The target is a phosphatidylethanolamine-binding protein from Puccinia.

Target sequence: MQIFRPAMVLAVCLLNPASAKSSHRRRDVCDVQNNDAALDACGMKKAFGGSTVYPELLANFSPKGALYVRYDNVVVGGAQQLAPNRVSAKPSLSMHFIQGPQSMSSKKFAALGIDYQPDGKLTKLFWLQPEMQVDRNTGAMTSTAAPIIPYKPPTPPQGTGTHEYVVLVFEEAGAGLSAFLAQNPHLKALLSGSFNLEDMLAHTQLRNSLVAGSFFKSTHQ

Starting nanobody, numbered sequentially along the chain: AVQLQASGGGFVQPGGSLRLSCAASGFTVSDYGMGWFRQAPGKEREFVSAIRPGAGSTYYADSVKGRFTISRDNSKNTVYLQMNSLRAEDTATYYCAALRTLSLRRPEEVDYWGQGTQVTVSS

Predicted structure:
Amino acid sequence: MQIFRPAMVLAVCLLNPASAKSSHRRRDVCDVQNNDAALDACGMKKAFGGSTVYPELLANFSPKGALYVRYDNVVVGGAQQLAPNRVSAKPSLSMHFIQGPQSMSSKKFAALGIDYQPDGKLTKLFWLQPEMQVDRNTGAMTSTAAPIIPYKPPTPPQGTGTHEYVVLVFEEAGAGLSAFLAQNPHLKALLSGSFNLEDMLAHTQLRNSLVAGSFFKSTHQ
Amino acid sequence: AVQLQASGGGFVQPGGSLRLSCAASGFTVSDYGMGWFRQAPGKEREFVSAIRPGAGSTYYADSVKGRFTISRDNSKNTVYLQMNSLRAEDTATYYCAALRTLSLRRPEEVDYWGQGTQVTVSS
Repeated sequence: MQIFRPAMVLAVCLLNPASAKSSHRRRDVCDVQNNDAALDACGMKKAFGGSTVYPELLANFSPKGALYVRYDNVVVGGAQQLAPNRVSAKPSLSMHFIQGPQSMSSKKFAALGIDYQPDGKLTKLFWLQPEMQVDRNTGAMTSTAAPIIPYKPPTPPQGTGTHEYVVLVFEEAGAGLSAFLAQNPHLKALLSGSFNLEDMLAHTQLRNSLVAGSFFKSTHQ
Repeated sequence: AVQLQASGGGFVQPGGSLRLSCAASGFTVSDYGMGWFRQAPGKEREFVSAIRPGAGSTYYADSVKGRFTISRDNSKNTVYLQMNSLRAEDTATYYCAALRTLSLRRPEEVDYWGQGTQVTVSS
């Protein structure tokens, strides 16, 4: 009787406790080896490990996609030293999701450009673009919304050392970041000056919606 | 002017090794995606390997994984392809490429091509 239930026997044999424990550990992006977006995101996570901008971000940076920041003839791959004249125009952004494009096709994103001065531990925004959409075929990121902070070309002042310029992408929730800041004008004022980045991310509800990031370095010329 | 000078091709027996070099001038190799493509007679040009700018994630076609290694020496502005355990089906003209785009695998998205170098794997 009941040789017609081979699937139940196989299912029991496949439930190895050691395998189950392995599958429940926190997935790191660097554990995925044959997905190009995951390889790029892993490379970027490792590049952030060599930076000074985000020790706490490095500890918790768990990207869901690979961000590509392109200035003319260079794609930012992390840690590159770029002269200010190479980053004077607004970059194009593209993003590929580790889980594939279908899961994110209806979602909106905000791009956040951060100027970090390690010497003074100062953080300023150089760009904030809400309501970006990702083209599911090309990964290109576009928006029809006005930027909250228009692109400010990275121009590190003389005597301030090497700055780290970070582009972060966050998934927007609800009515979006623009509406949230309109209802919270003290937070909007925070974004126009120097700030503590951890506090800004916590107060704007962005910390837990980080999707991807990239960075480069620049120095006064 | 941008130039990519590929070298290191030749005749090799199956199981042998070759190292291809691609010296670049007119741009910095770490600012571009750099790659190798190959074309056998009567076939379309196909992706072999690539390296991303900056942090340098590396990519391989399934047919060459574990046998080929792409690397970059920024001090020499040069990209290499170490080819081990060569097979007859690896016989092709190998092209160095520079790419400014997201897609490192598509030959139609290459911005600059080098001259080809011939690799022949035969008894």

All structures and binding effects described here are computed estimates, and it would take experiments to confirm them.

The first variant carried R100K, in the binder's CDR3. The arginine lay against target N73 and hydrogen-bonded to it, while its backbone bonded to target R70, whose positive charge sat close to its own. R100K was predicted to have essentially no effect on binding. The lysine kept only the backbone bond to R70, and binder R105 gained packing against target D36. The N73 contacts were apparently either dispensable here or offset by that gain. The starting design remained the parent, the best design so far and the base for the next swap.

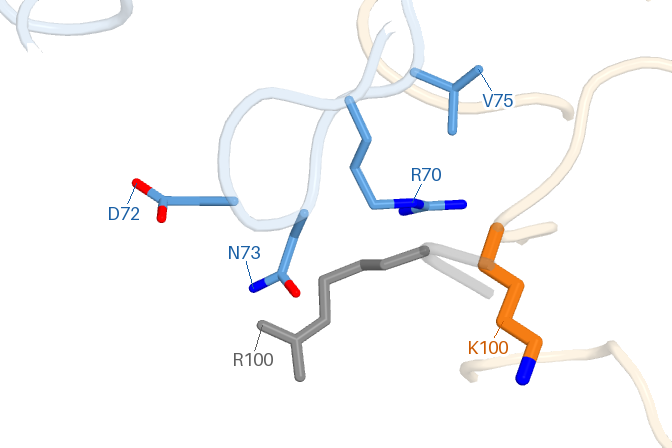
R100K beside target R70, D72, N73 and V75, with the old side chain in gray, the new one in orange and the target's residues in blue. Throughout, dashed lines are the polar contacts of just the one model drawn; only those that persist from model to model count as bonds in the text.

R52D reversed the charge of a CDR2 residue that rested against target D40 and formed a salt bridge with it. For this variant, predicted affinity relative to the parent fell sharply. No reliable bound arrangement emerged, so there were no new contacts to read. The likely cause was that a short, acidic side chain both removed the salt bridge and brought a like charge toward D40. R52 was kept.

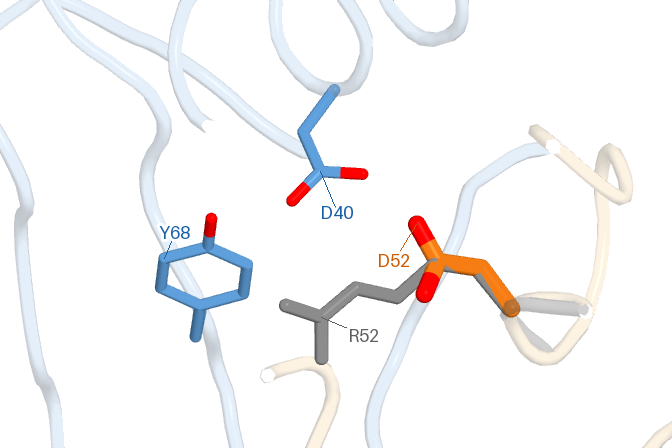
R52D laid onto the parent's pose, with target D40 and Y68.

S30D, in CDR1, replaced a serine that only grazed target Q80. Relative to the parent, the swap made the nanobody a better predicted binder. D30 now formed a hydrogen bond to Q80 through its backbone. Because the bond came from the main chain, the aspartate may have helped indirectly, by settling the loop in a position where it could engage Q80. The S30D variant became the parent.

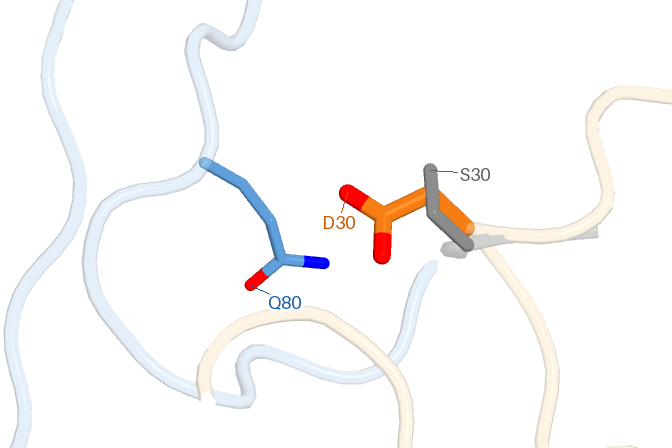
S30D next to target Q80.

R100D put an acid in CDR3 where, in this parent, the arginine made only glancing contact with target R70, D72 and V75. The variant lost predicted affinity. D100 did form a salt bridge with R70, so the contacts alone did not explain the loss. Repulsion from the nearby target D72, or the cost of stripping water from a carboxylate, may have outweighed the new pairing. The swap was not carried forward.

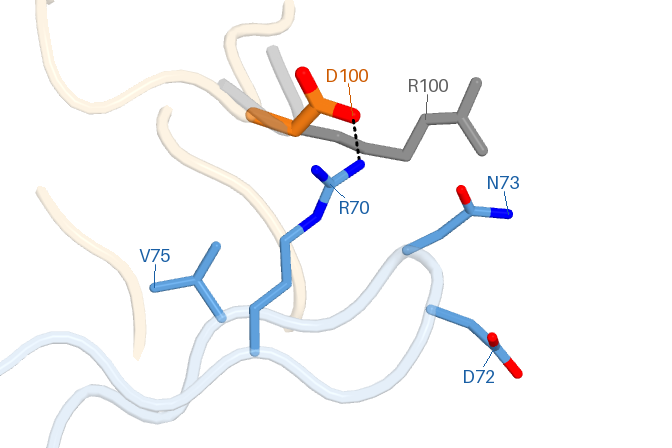
R100D among target R70, D72, N73 and V75.

G54T added a branched side chain to a CDR2 glycine that lightly brushed target G77, G78 and Q80. The swap was predicted to weaken binding greatly, and the variant could not be placed on the target with confidence. Glycine needs very little room and allows backbone angles that other residues resist. Either property could matter where a binder loop meets a target loop that itself contains consecutive glycines. G54 stayed.

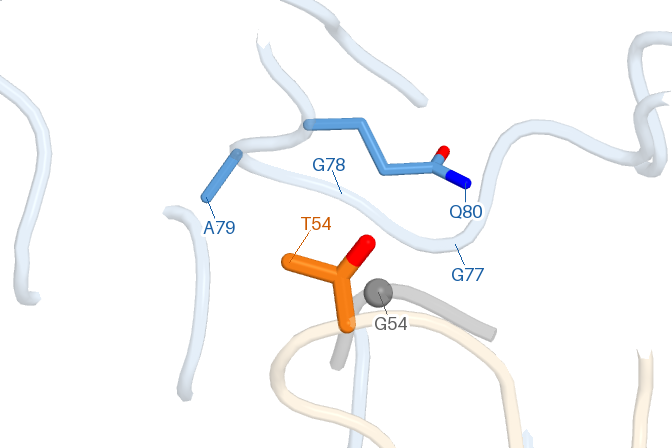
G54T with target G77, G78, A79 and Q80.

R52Y put an aromatic ring in place of the CDR2 arginine, which in this parent packed against target D40 and Y68 and was salt-bridged to D40. Computed affinity for the target fell far below the parent's, and the bound geometry was uncertain. Tyrosine offers a broad packing surface and a hydroxyl but no positive charge, which suggested that bulk and hydrogen bonding could not stand in for the ion pair. The parent was unchanged.

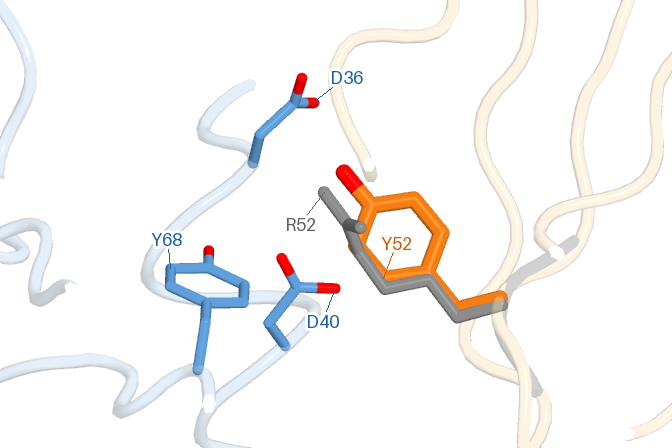
R52Y laid onto the parent's pose, with target D36, D40 and Y68.

G54L placed a hydrophobic side chain at the CDR2 glycine that skimmed target G77, G78 and Q80. Relative to the parent, it made the nanobody a much poorer predicted binder, with no dependable model of the complex. Leucine branches farther from the backbone than threonine and has no hydroxyl, so the trouble probably lay in a general lack of room or backbone freedom. The swap was dropped.

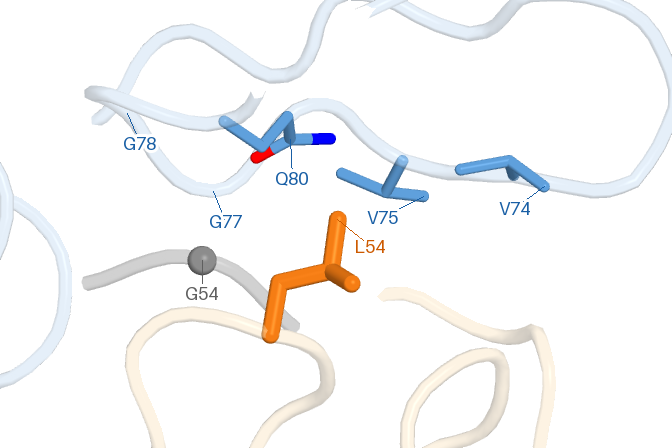
G54L with target V74, V75, G77, G78 and Q80.

R100N exchanged the CDR3 arginine, loosely in touch with target R70, D72 and V75, for a short neutral amide. The variant roughly kept its predicted affinity. N100 bonded to R70 through its backbone and packed against R70 and V75, but the closer contact brought no clear benefit. Since asparagine is about the size of aspartate, the earlier loss with R100D probably came from the negative charge. The parent retained R100.

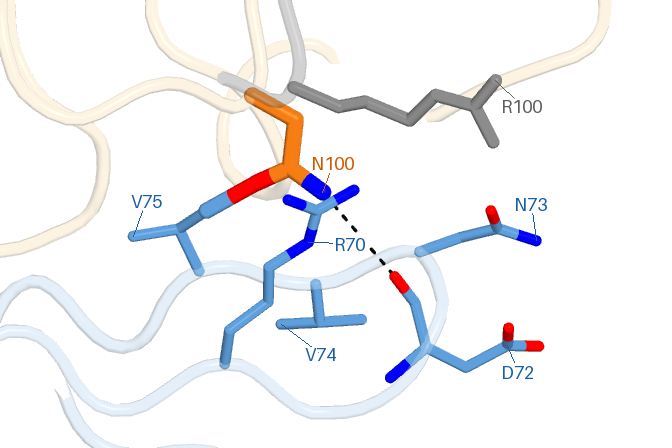
R100N among target R70, D72, N73, V74 and V75.

G54W introduced the largest side chain where the CDR2 glycine just reached target G77, G78 and Q80. It weakened predicted binding severely, and no convincing placement on the target was found. An indole ring would plausibly force the two loops apart, disturbing the neighboring CDR2 contacts as well. The glycine was again retained.

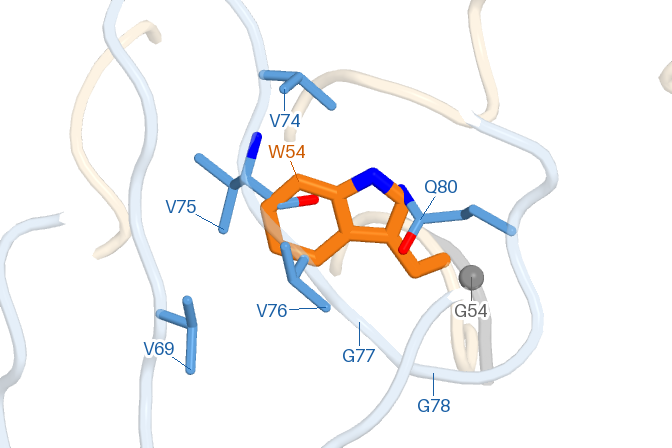
G54W laid onto the parent's pose, with target V69, V74, V75, V76, G77, G78 and Q80.

A55R changed the next CDR2 residue, an alanine that sat against target G43 and made main-chain hydrogen bonds with the backbone of target G77 and G78. For this variant, modelled affinity fell steeply relative to the parent, and its contacts could not be assigned reliably. Backbone pairing requires the chains to approach closely, so a site that suited a methyl group probably had no space for a long, charged side chain. A55 was kept.

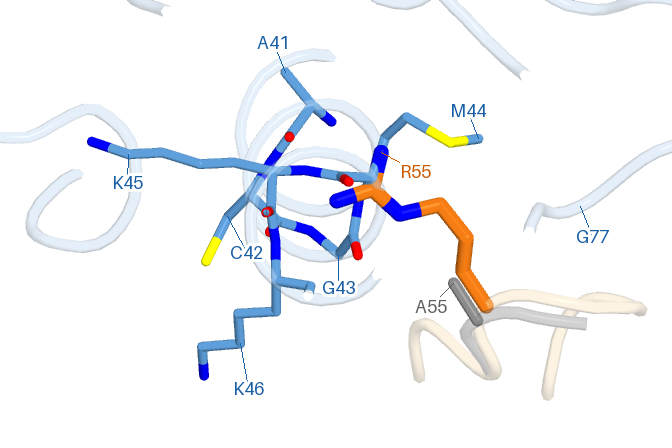
A55R laid onto the parent's pose, with target A41 through K46 and G77.

G54S made a small, polar addition to the CDR2 glycine at the edge of target G77, G78 and Q80. Compared with the parent, it made the nanobody a far poorer binder in the prediction, again without a trustworthy pose. That serine fared as badly as threonine, leucine and tryptophan pointed to a need for glycine itself, whether for its backbone conformation or for its lack of a side chain. The parent stood.

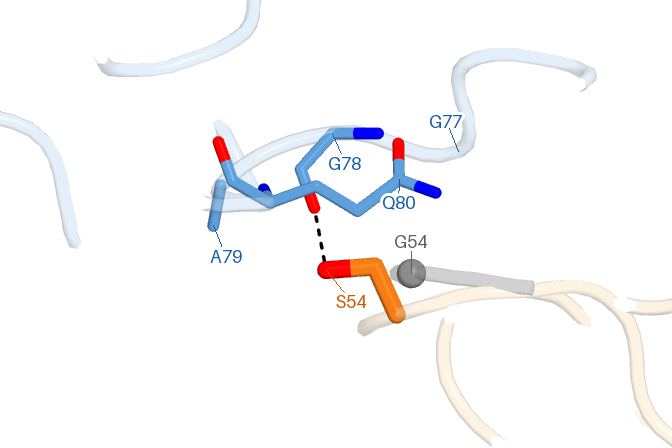
G54S with target G77, G78, A79 and Q80.

S57Y enlarged a CDR2 serine that hydrogen-bonded to the backbone of target L39 and both bonded to and packed against target D40. The variant held about the same computed affinity, although the binder shifted on the target. Y57 lay against target C42, G43 and K46 and hydrogen-bonded to K46. Binder R52 traded its packing on D40 for packing on G43 and bonds to the backbone of target D40 and G77. Meanwhile, binder A55 lost its backbone bond with G77, and binder Y59 lost its packing against target D36. Gains and losses seemed to cancel, and S57 stayed.

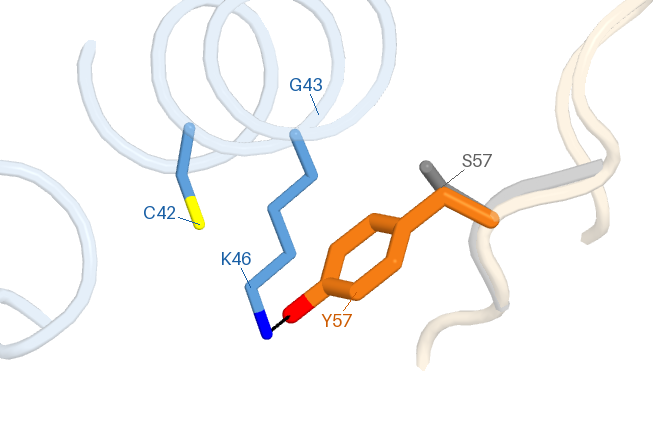
S57Y with target C42, G43 and K46, the parent laid onto the variant's pose.

D30L put a hydrophobic residue in place of the CDR1 aspartate whose backbone bonded to target Q80. The swap was predicted to weaken binding. L30 packed against Q80 without the hydrogen bond. Binder D31 also lost its backbone pairing with target V75, and binder L102, in CDR3, came away from target S94 and H96. Aspartate had now outperformed both serine and leucine, perhaps because it seated CDR1 in a way that supported contacts beyond its own. D30 was retained.

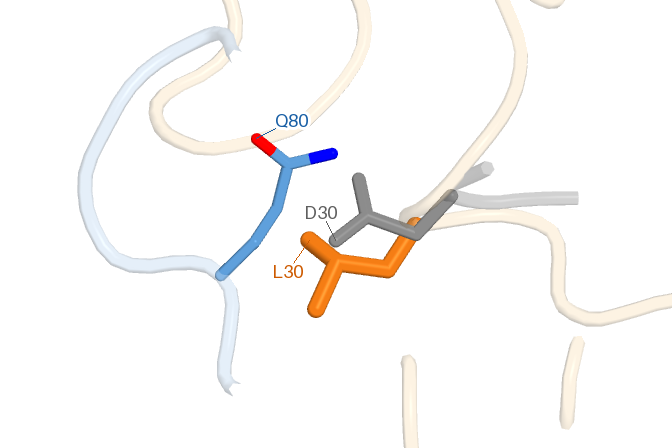
D30L next to target Q80.

P53T replaced a CDR2 proline that rested on target V75. For this variant, predicted affinity rose far above the parent's. T53 hydrogen-bonded to the backbone of target V75 and G77. In CDR3, R100, L102 and R105 gained packing against target N73, V75 and D36, respectively. Binder D31 and A55 lost their backbone bonds with V75 and G77, respectively, and L102 no longer packed against target S94. Proline cannot donate a hydrogen bond, so the gain plausibly came from supplying a donor to the target's exposed backbone, perhaps helped by a less constrained loop. This variant, S30D+P53T, became the parent.

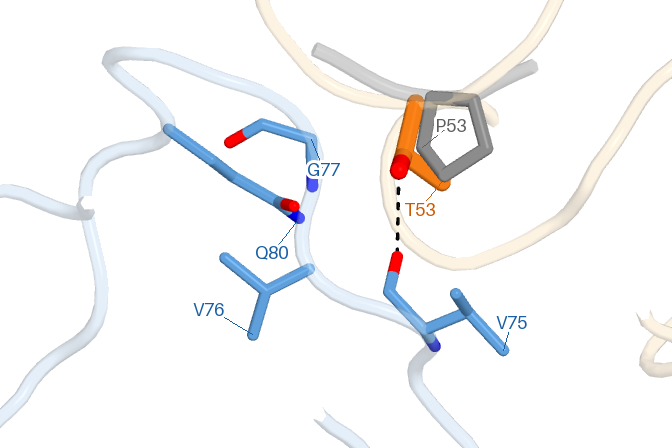
P53T with target V75, V76, G77 and Q80.

T53N substituted an amide for the threonine that bonded to the backbone of target V75 and G77. Relative to the parent, it made the nanobody a better predicted binder. N53 kept the bond to V75 and exchanged the one to G77 for a bond to target Q80, which also gained a hydrogen bond from binder D31. Asparagine is a donor like threonine, but its longer reach may have let it link the target's backbone with Q80. The swap was carried forward, making S30D+P53N the parent.

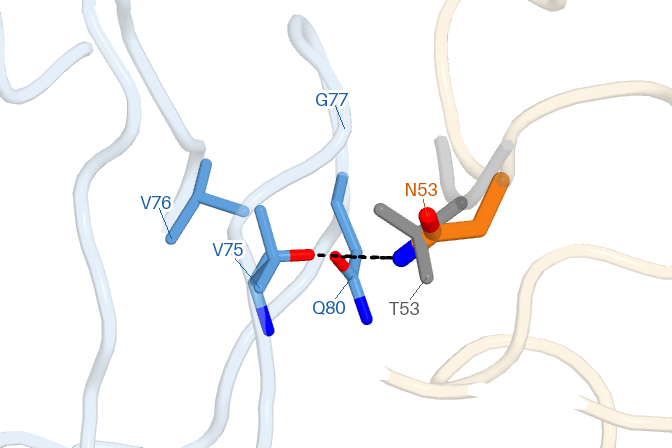
T53N with target V75, V76, G77 and Q80.

R100N was tried on this parent too, where the CDR3 arginine now packed against target N73. The variant lost modelled affinity. N100 made a backbone hydrogen bond to target R70 but gave up the N73 packing. That packing may have mattered more once position 53 had changed, since the same swap had been neutral earlier and R100K had shed the N73 contacts at no evident cost. R100 was kept.

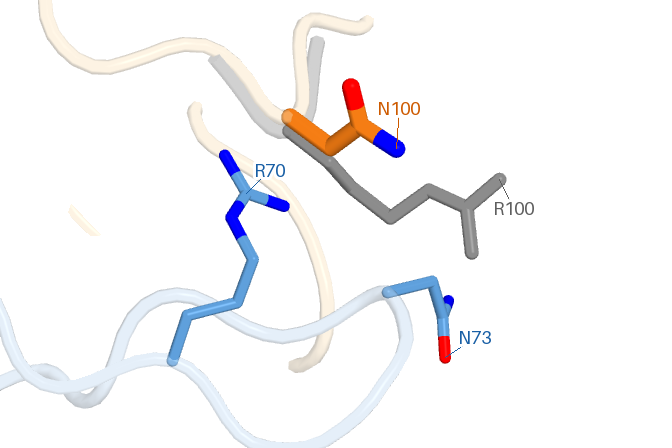
R100N beside target R70 and N73.

R52F placed a nonpolar ring at the CDR2 position that was salt-bridged to target D40. It was predicted to weaken binding drastically, and left the binder without a well-defined position on the target. Like aspartate and tyrosine, phenylalanine could not offer D40 a positive partner, which was the simplest explanation for all three results. The swap was not adopted.

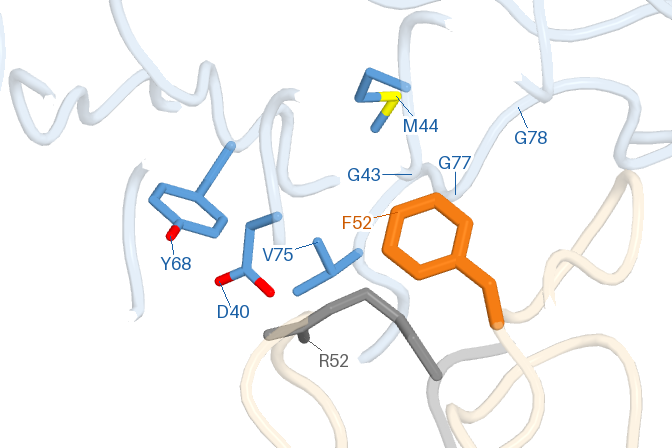
R52F with target D40, G43, M44, Y68, V75, G77 and G78.

The best design overall was S30D+P53N, which had a confidently modelled interface and was predicted to bind far better than the starting nanobody.

Final sequence: AVQLQASGGGFVQPGGSLRLSCAASGFTVDDYGMGWFRQAPGKEREFVSAIRNGAGSTYYADSVKGRFTISRDNSKNTVYLQMNSLRAEDTATYYCAALRTLSLRRPEEVDYWGQGTQVTVSS

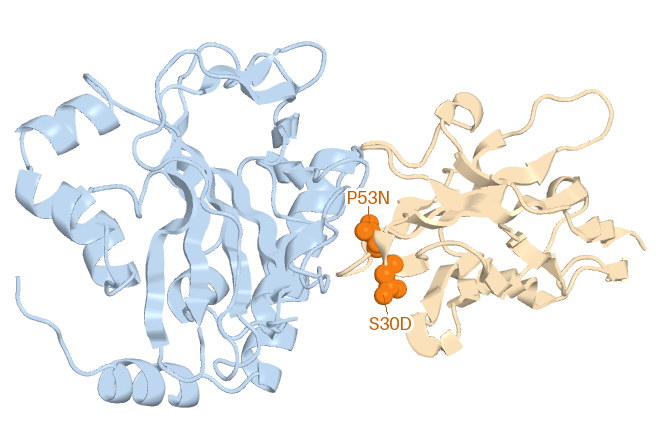
The whole final complex, with the target in pale blue, the binder in pale orange and the side chains that differ from the start, D30 and N53, as orange spheres.

Against this target, the predictions favored a CDR2 that fitted closely to the target's V75 to Q80 loop and to the helix around D40. That meant arginine at binder position 52 to pair with D40, a hydrogen-bond donor at 53, with asparagine ahead of threonine and both well ahead of proline, and glycine at 54. A small residue appeared to suit 55, where alanine in the final design packed against target A47 and paired with the backbone of G78. In CDR1, aspartate was preferred at 30, joining binder D31 and N53 in hydrogen bonding to target Q80.

Other contacts in the final model came from positions that were never varied, so their importance was untested. Binder D31 and R105 formed salt bridges with target R86 and D36, respectively. Binder Y59 lay along target D36, L39 and D40, and binder L102 covered target Y68, V75 and H96. Binder positions 57 and 100 showed some latitude in earlier parents, although arginine was preferred to asparagine at 100 once N53 was present.

The predictions argued against removing the binder's positive charge at 52, adding a side chain at 54, or placing a long charged residue at 55, leucine at 30 or an acid at 100. They favored compact polar side chains at 30 and 53, with hydrogen bonds to Q80 and the neighboring target backbone.